Design review: a minibinder against an Omp19 domain protein

The starting design is a 66-residue minibinder with three helices, the second of which lies across strands and loops of the target. That target is an alkaline proteinase inhibitor/outer membrane lipoprotein Omp19 domain-containing protein from Sphingomonadales. However plausible, all structures and binding effects here are computed, not measured.

Target sequence: MAAFASGAKPAAAQVPAAGAADMAGDWTVDLRPSLDDAAYSQPMSLAVSDDRTLSGEFYGSPILAGRAGTSQGRTCAAFRTEDGSGPYHHSACLVEGRLVGQSWGEGRGFVLAWTAERD

Starting design: QTEEEYRELFDEFMLEFFKEQRTNPAKAHVRFQRFKDEFLASGIFTEEEFQEMYEEAVEEYERAAQ

Computed backbone of the complex, before any changes:
């Protein structure tokens, strides 16, 4: 078969960037190190701009830098905060309407996995 | 509760914190945050005063670990 002579640009080939916008909103983050620990959660608010820059607040600290994106069919974000104990590096992905993520506390050398439910 | 009693609670907490920090730093972090929330809820110390107490405890611990 000869080469396709498709002159029309198929609109269906354009994948919307709406996936990153789905991370926006208010979330409750479950910060228990073990499911057997007493309940401990903290709020997170996320805003996603048109260029997929992430902003907001986590655990009372402003997000200093962040970005969201979609690859391999998954929407994820990476972002930074800091407090009196030093810098924190966070990442999370949307999984079945929840955020599944982790935080690296650089100052104290820990990684804490967490989940978040939309408020 | 007096300032002296809360200072003693803080000092006792920090000793246990440094022990747990060595073996389970994620759990130590969460316990620290919970303790700070409860400690400040008393209204006896400000967050700035808590930060100073924390920094002094870290310096003391680092000096003792020479």
């Amino acid at each position: 078969m000869a080469a396709f002579a498709s002159g029309a640009k198929p609109a269906a080939a354009q994948v919307p960037a709406a996936g990153a916008a789905d991370m926006a909103g208010d979330w409750t983050v479950d910060l228990r190190p073990s499911l057997d620990d007493a309940a401990y959660s903290q709020p997170m608010s996320l805003a996603v701009s048109d260029d997929r820059t992430l902003s907001g607040e986590f655990y009372g600290s402003p997000i200093l830098a962040g970005r969201a994106g979609t690859s391999q069919g998954r929407t994820c974000a990476a972002f930074r905060t800091e407090d009196g104990s030093g810098p924190y590096h966070h990442s999370a992905c949307l999984v079945e309407g929840r955020l599944v993520g982790q935080s690296w506390g650089e100052g104290r050398g820990f990684v804490l996995a967490w989940t978040a439910e939309r408020d | 509760q007096t300032e002296e009693e809360y200072r003693e609670l803080f000092d006792e907490f920090m000793l246990e914190f440094f022990k747990e920090q060595r073996t389970n730093p994620a759990k130590a972090h969460v316990r620290f945050q919970r303790f700070k929330d409860e400690f400040l809820a008393s209204g006896i110390f400000t967050e700035e005063e808590f930060q100073e107490m924390y920094e002094e405890a870290v310096e003391e611990y680092e000096r003792a670990a020479q």

Along binder helix 2, Pro25, Ala26, His29 and Val30 cover a largely hydrophobic surface formed by target Pro33, Tyr40, Tyr88, Phe110 and Leu112. Binder Lys27 forms a salt bridge with target Asp37, and binder Gln33, Arg34 and Asp37 meet target Tyr59 or Tyr40. Binder Phe17, Gln21, Phe32 and Tyr54 gather around target Arg108, while binder Gln51, on helix 3, reaches target Gly84. Each candidate is made from the template, meaning the best design so far.

1. K27M, Q33L and Y54Q together sharply decrease predicted affinity. They replace the binder side chains that pair with target Asp37, rest on target Tyr59 and hydrogen-bond to target Arg108. The candidate cannot be placed reliably on the target, so lost polar interactions are only a possible explanation.

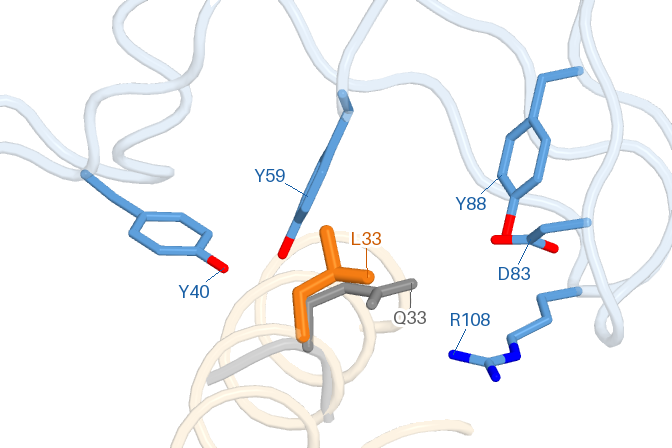
Q33L near target Tyr59, Tyr88 and Arg108, with the old side chain gray, the new one orange and target residues blue. The close-ups each come from a single predicted structure, whose polar contacts are dashed; the text follows the consensus of the predictions, so the two can differ.

2. With P25Y and Y54Q, the candidate scores far below the template. A bulky ring replaces the proline against target Phe110, and the tyrosine bonded to target Arg108 is lost. Again no dependable binding position emerges. Sharing Y54Q with candidate 1 makes that edit a suspect, though neither candidate isolates it.

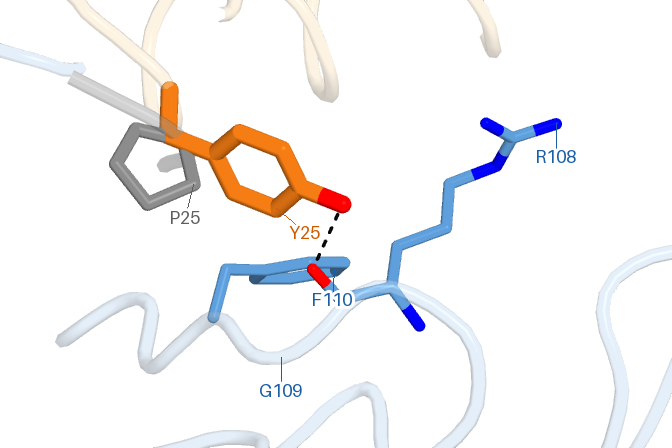
P25Y beside target Arg108, Gly109 and Phe110.

3. The combination of F17S, F32R and Y54L is predicted to be harmful. Three binder aromatics, one from each helix, contact target Arg108 in the template, and none of their replacements keeps a steady target contact. Aromatic rings suit arginine's flat, positively charged guanidinium group, so dismantling this enclosure probably explains the decline.

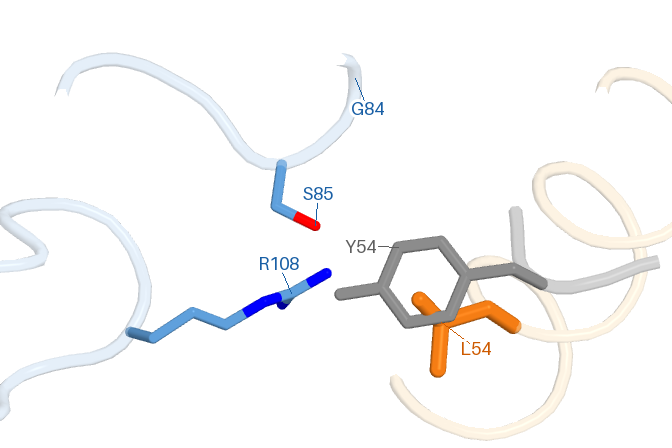
Y54L with target Gly84, Ser85 and Arg108.

4. K27R, H29F and A57N make a poorer predicted binder. Binder Arg27 stays against target Pro33 but lacks the lysine's salt bridge. Binder Phe29 adds target Leu112 to the histidine's contacts with target Tyr88 and Phe110, while binder position 57 remains outside the interface. The extra hydrophobic contact may not repay the lost polar chemistry.

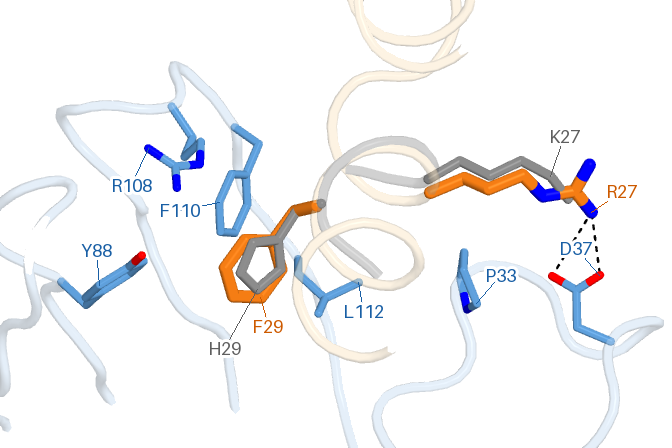
H29F and K27R among target Pro33, Asp37, Tyr88, Phe110 and Leu112.

5. Predicted affinity increases with P25W and Q33M, and both edits enter the template. Binder Trp25 covers target Gly109 as well as Phe110. Binder Met33 keeps the contact with target Tyr59 and extends to target Phe110 and Leu112, a surface that plausibly suits its flexible, nonpolar chain. Elsewhere, binder Lys36 gains a salt bridge to target Asp83 and a hydrogen bond to target Ser85, while binder Gln51 leaves target Gly84. Either edit could supply the gain.

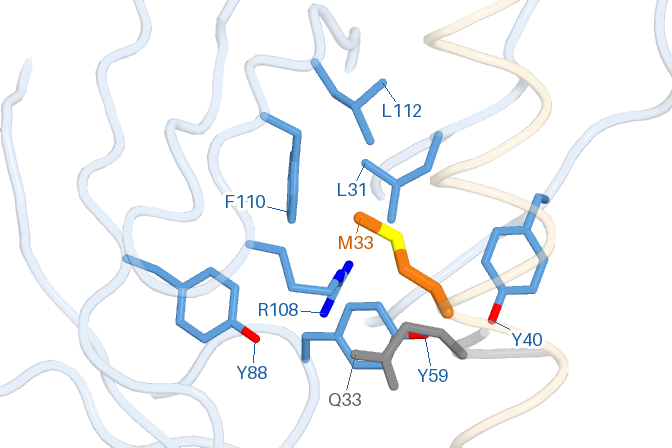
Q33M amid target Tyr40, Tyr59, Phe110 and Leu112.

6. The pair W25I and R34I scores below the new template. Binder Ile25 only grazes target Gly109 and gives up target Phe110, whereas binder Ile34 rests on target Tyr40 as the arginine does. Binder Met33 also withdraws from target Phe110 and Leu112, so thinner coverage of that strand may be the cost.

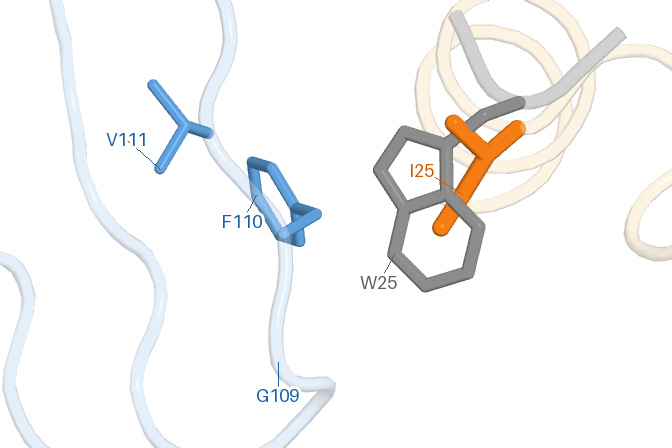
W25I next to target Gly109, Phe110 and Val111.

7. R34S, Q51M and Y54W yield a much poorer predicted binder. Binder Ser34 still meets target Tyr40, and binder Trp54 still meets target Arg108. At binder position 51, methionine trades a hydrogen bond to target Ser85 for packing against target Gly84 and Ser85. These modest contact changes do not explain so large a drop.

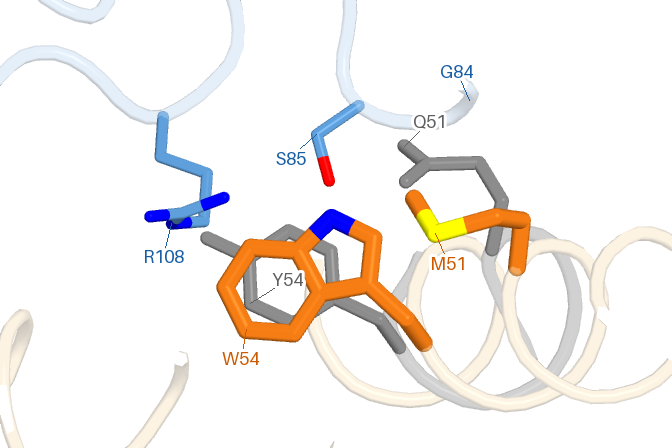
Q51M and Y54W by target Gly84, Ser85 and Arg108.

8. W25P, K27R and Q51W greatly increase predicted affinity, and this candidate becomes the template, with binder Met33 retained. In place of glutamine's hydrogen bond, binder Trp51 lies across target Asp83, Gly84 and Ser85. Glycine leaves the loop backbone accessible, which may suit a broad, flat indole. Binder Arg27 keeps the salt bridge to target Asp37, and the restored binder Pro25 sits on target Phe110. Target Arg108 also gains packing from binder Phe17 and hydrogen bonds from binder Gln21 and His29. The individual edits' shares cannot be separated.

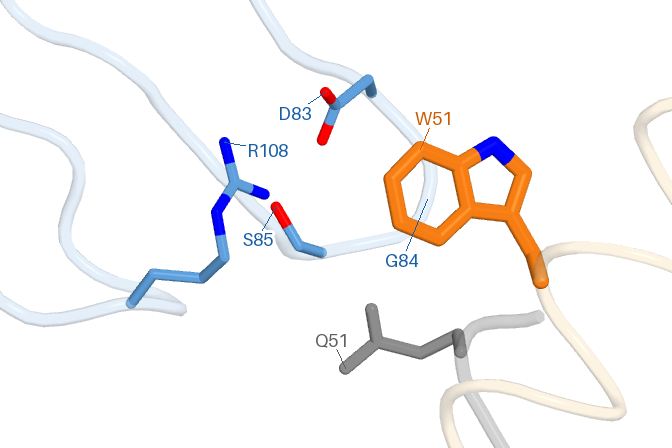
Q51W alongside target Asp83, Gly84 and Ser85.

9. Q21H with W51G is predicted to be very harmful. Binder His21 preserves the hydrogen bond to the backbone of target Arg108, but binder Gly51 has no side chain to lay on target Asp83, Gly84 and Ser85. That loss seems the likelier cause, and glycine may also destabilize helix 3.

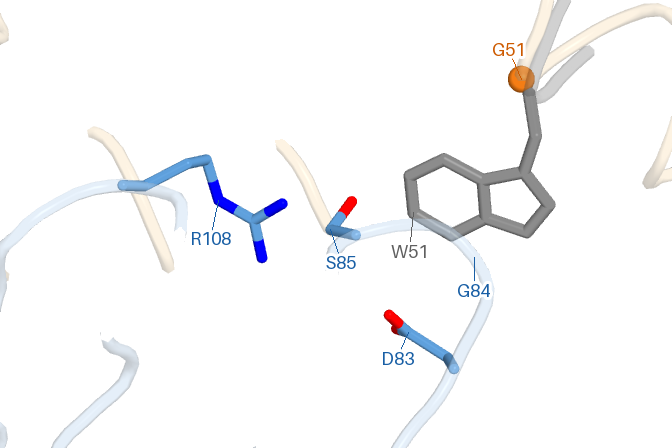
W51G near target Asp83, Gly84 and Ser85.

10. The candidate carrying Q21Y and W51N scores far below the template. Binder Tyr21 keeps the backbone hydrogen bond and adds packing on target Arg108, although binder Phe17 and His29 lose their interactions with that residue. Binder Asn51 scarcely reaches target Gly84. Both the uncovered loop and the rearrangement around the arginine could contribute.

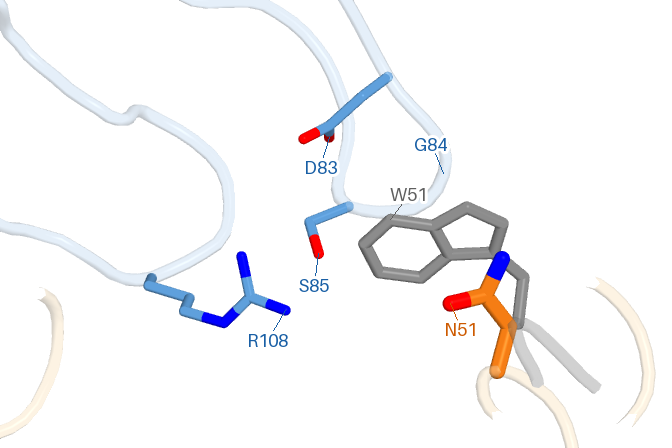
W51N with target Asp83, Gly84, Ser85 and Arg108.

11. Predicted affinity decreases steeply under F17E and M33H. Despite its complementary charge, binder Glu17 only brushes target Arg108, where the phenylalanine packs. Binder His33 stays on target Tyr59 and adds hydrogen bonds to target Tyr88 and Arg108, but binder Gln21 loses its bond to the target backbone. The new bonds apparently cannot make up for what is lost, perhaps because burying polar groups means stripping away water.

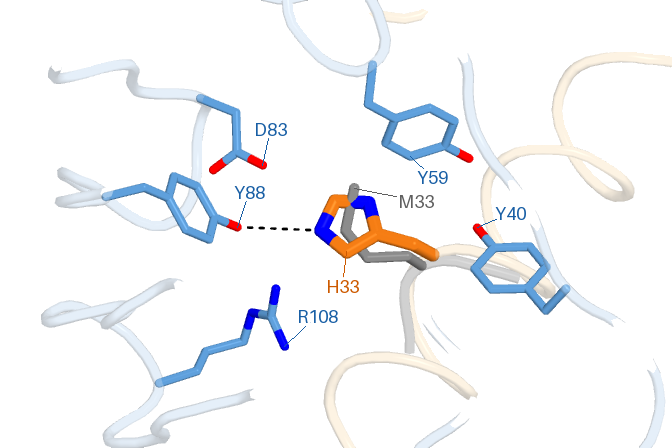
M33H among target Tyr59, Tyr88 and Arg108.

12. P25L plus W51R is a far poorer predicted binder. Proline's seat on target Phe110 gives way to glancing contacts from binder Leu25, and binder Arg51 finds no lasting partner, even with target Asp83 nearby. Binder Gln21 and His29 also lose their hydrogen bonds to target Arg108, suggesting a broadly loosened fit.

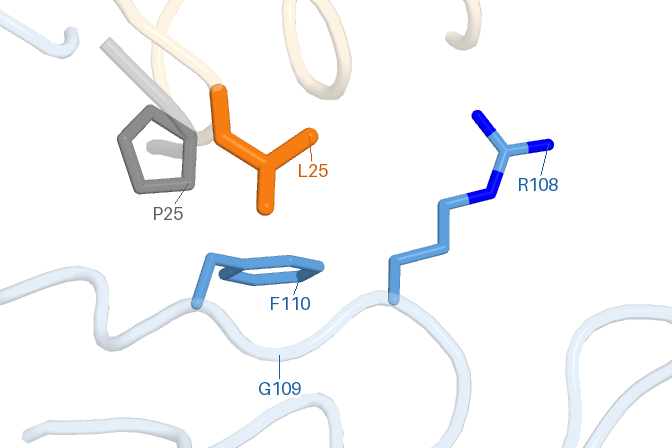
P25L beside target Arg108, Gly109 and Phe110.

13. Together, H29F and F32L are predicted to be strongly harmful. Binder Phe29 lies against target Tyr88 and Phe110 but cannot reproduce histidine's hydrogen bond to target Arg108. Binder Leu32 loses touch with that arginine, and binder Tyr54 switches from packing against it to hydrogen bonding. Both edits plausibly weaken the same enclosure.

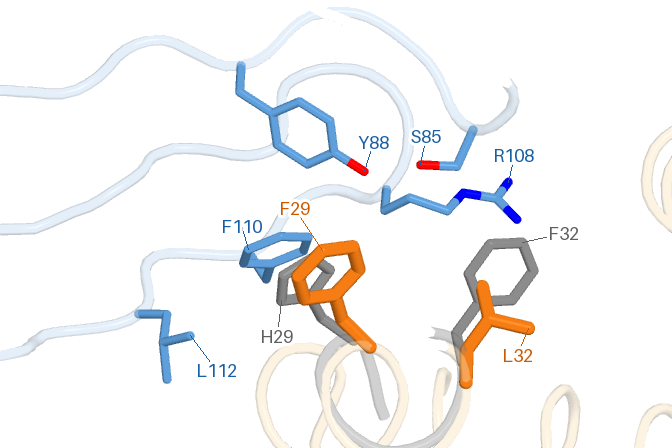
H29F and F32L with target Tyr88, Arg108 and Phe110.

14. P25I, A26Y and M33I bring a large decrease in predicted affinity. The isoleucines keep the contacts with target Phe110 and Tyr59, and binder Tyr26 reaches target Val111 as well as Leu112. However, binder Phe17 and Gln21 lose their hold on target Arg108, and binder Val30 leaves target Leu112. Added bulk at the start of helix 2 may displace the rest of the binder.

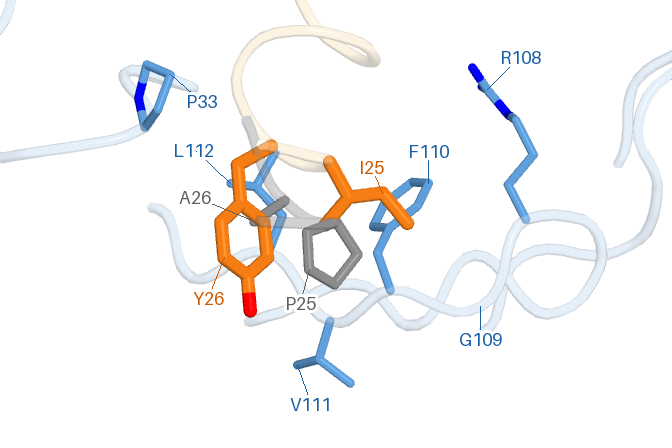
A26Y and P25I near target Phe110, Val111 and Leu112.

15. With Q21M, P25Y and A26L, the design scores below the template. Binder Tyr25 stays on target Phe110, and binder Leu26 spans target Phe110 and Leu112. The side chain of binder Met21, however, cannot make glutamine's hydrogen bond to the backbone of target Arg108. Although binder His29 picks up such a bond, binder Phe17 and Val30 lose the same contacts as in candidate 14, again suggesting crowding.

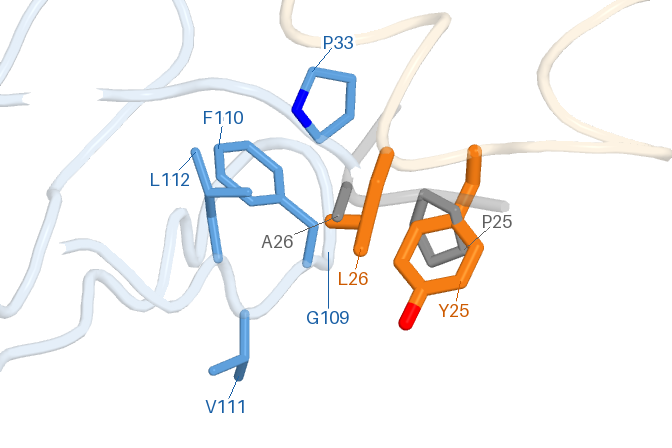
A26L and P25Y by target Pro33, Phe110 and Leu112.

16. F17E, H29L and Y54N produce a much poorer predicted binder. This time binder Glu17 does form a salt bridge with target Arg108. Binder Leu29 contacts target Phe110 and Leu112 without bonding to the arginine, and binder Asn54 only skims target Ser85 and Arg108. A charge pair seems an inadequate substitute for the rings and the histidine's hydrogen bond.

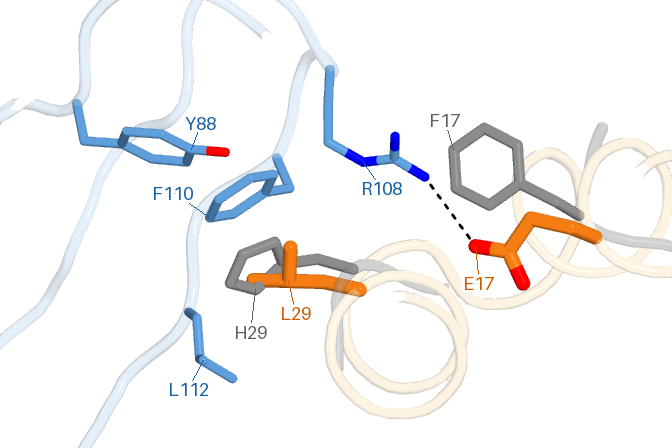
H29L and F17E amid target Arg108, Phe110 and Leu112.

17. Predicted affinity decreases with R27H and D37Y. Binder His27, shorter than arginine and mostly neutral, keeps target Pro33 but loses the salt bridge to target Asp37. The binder's own Asp37 hydrogen-bonds to target Tyr59, whereas the tyrosine replacing it makes no consistent contact. Either missing polar link could matter, as could the loss of binder Gln21's hydrogen bond.

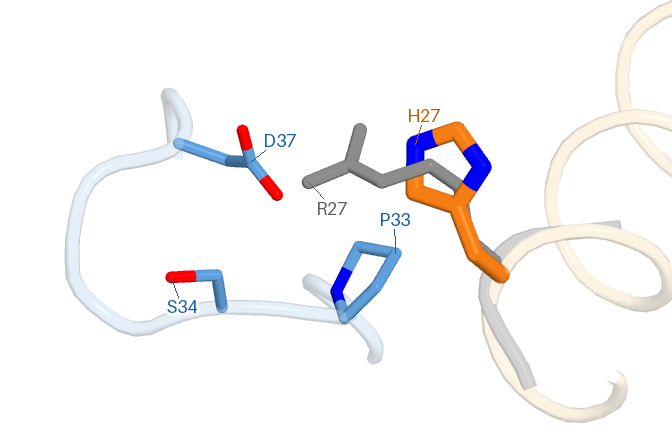
R27H next to target Pro33, Ser34 and Asp37.

18. H29K and R34F leave the candidate scoring far below the template. Binder Lys29 hydrogen-bonds to target Tyr88 instead of Arg108, while binder Phe34 remains on target Tyr40 and bonds to it through the binder backbone. Binder Phe17, Phe32 and Tyr54 all stop packing against target Arg108, which probably outweighs the added contact there from binder Gln21.

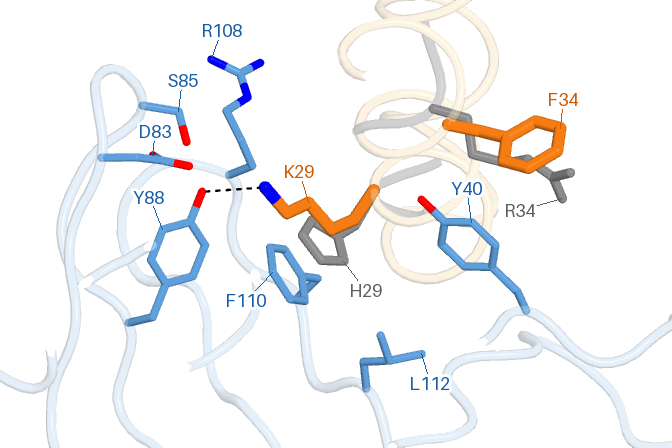
H29K and R34F with target Tyr40, Tyr88, Arg108 and Phe110.

19. The set M33Q, E38A and W51Q is predicted to be very harmful. Binder Gln33 still meets target Tyr59, and binder position 38 has no steady contact before or after. Binder Gln51 hydrogen-bonds to the backbone of target Gly84 but covers less than tryptophan does, and binder Tyr54 loses its packing on target Ser85 and Arg108. Two of these edits restore starting residues, supporting the value of binder Met33, Trp51 or both.

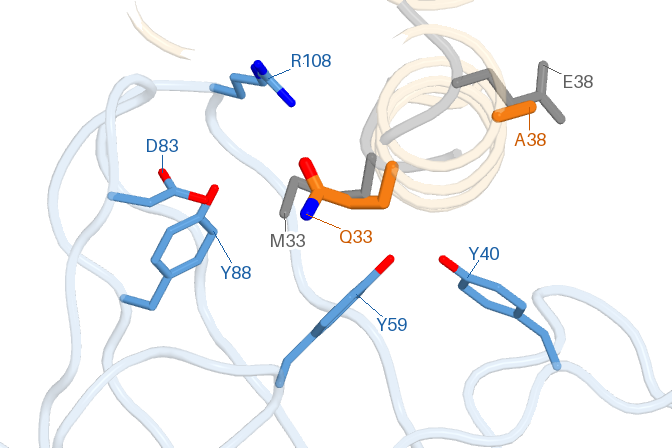
M33Q and E38A, shown with target Tyr40, Tyr59 and Tyr88.

The best design overall is candidate 8, which differs from the start by K27R, Q33M and Q51W. It is a far better predicted binder than the starting design, and its interface is modelled with confidence.

Final design: QTEEEYRELFDEFMLEFFKEQRTNPARAHVRFMRFKDEFLASGIFTEEEFWEMYEEAVEEYERAAQ

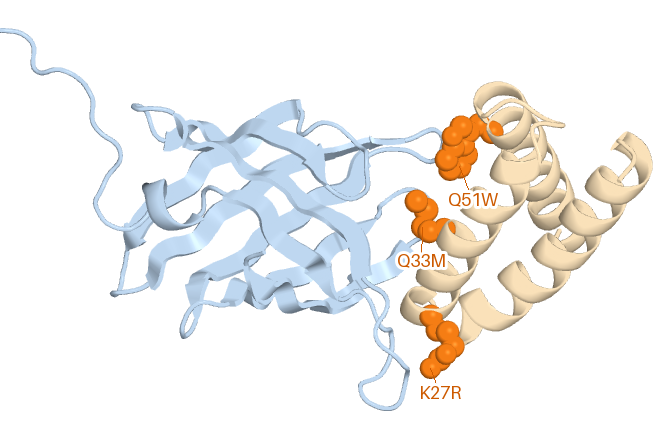
The whole final complex, with the target pale blue, the binder pale orange and the side chains changed from the start as orange spheres.

Because every candidate combines edits, preferences at single positions are inferences. The predictions most consistently favor enclosing target Arg108, with aromatic packing from binder Phe17, Phe32 and Tyr54 and hydrogen bonds from binder Gln21 and His29. They also favor a broad ring at binder position 51, where tryptophan covers target Asp83, Gly84 and Ser85. Every candidate that replaces this tryptophan scores far below its template.

Along helix 2, the predictions favor compact binder Pro25 and Ala26 against target Phe110 and Leu112, although tryptophan at position 25 appears in one improved candidate. Nonpolar binder Val30 and Met33 cover the neighboring surface, including target Pro33 and Tyr59, and binder Arg34 rests on target Tyr40. A long, positive side chain at binder position 27 pairs with target Asp37, and binder Asp37 supplies a hydrogen-bond partner for target Tyr59. The predictions disfavor trading the rings around target Arg108 for small, aliphatic or charged side chains, enlarging binder positions 25 and 26 together, and gaining a local contact at the expense of the arginine's enclosure.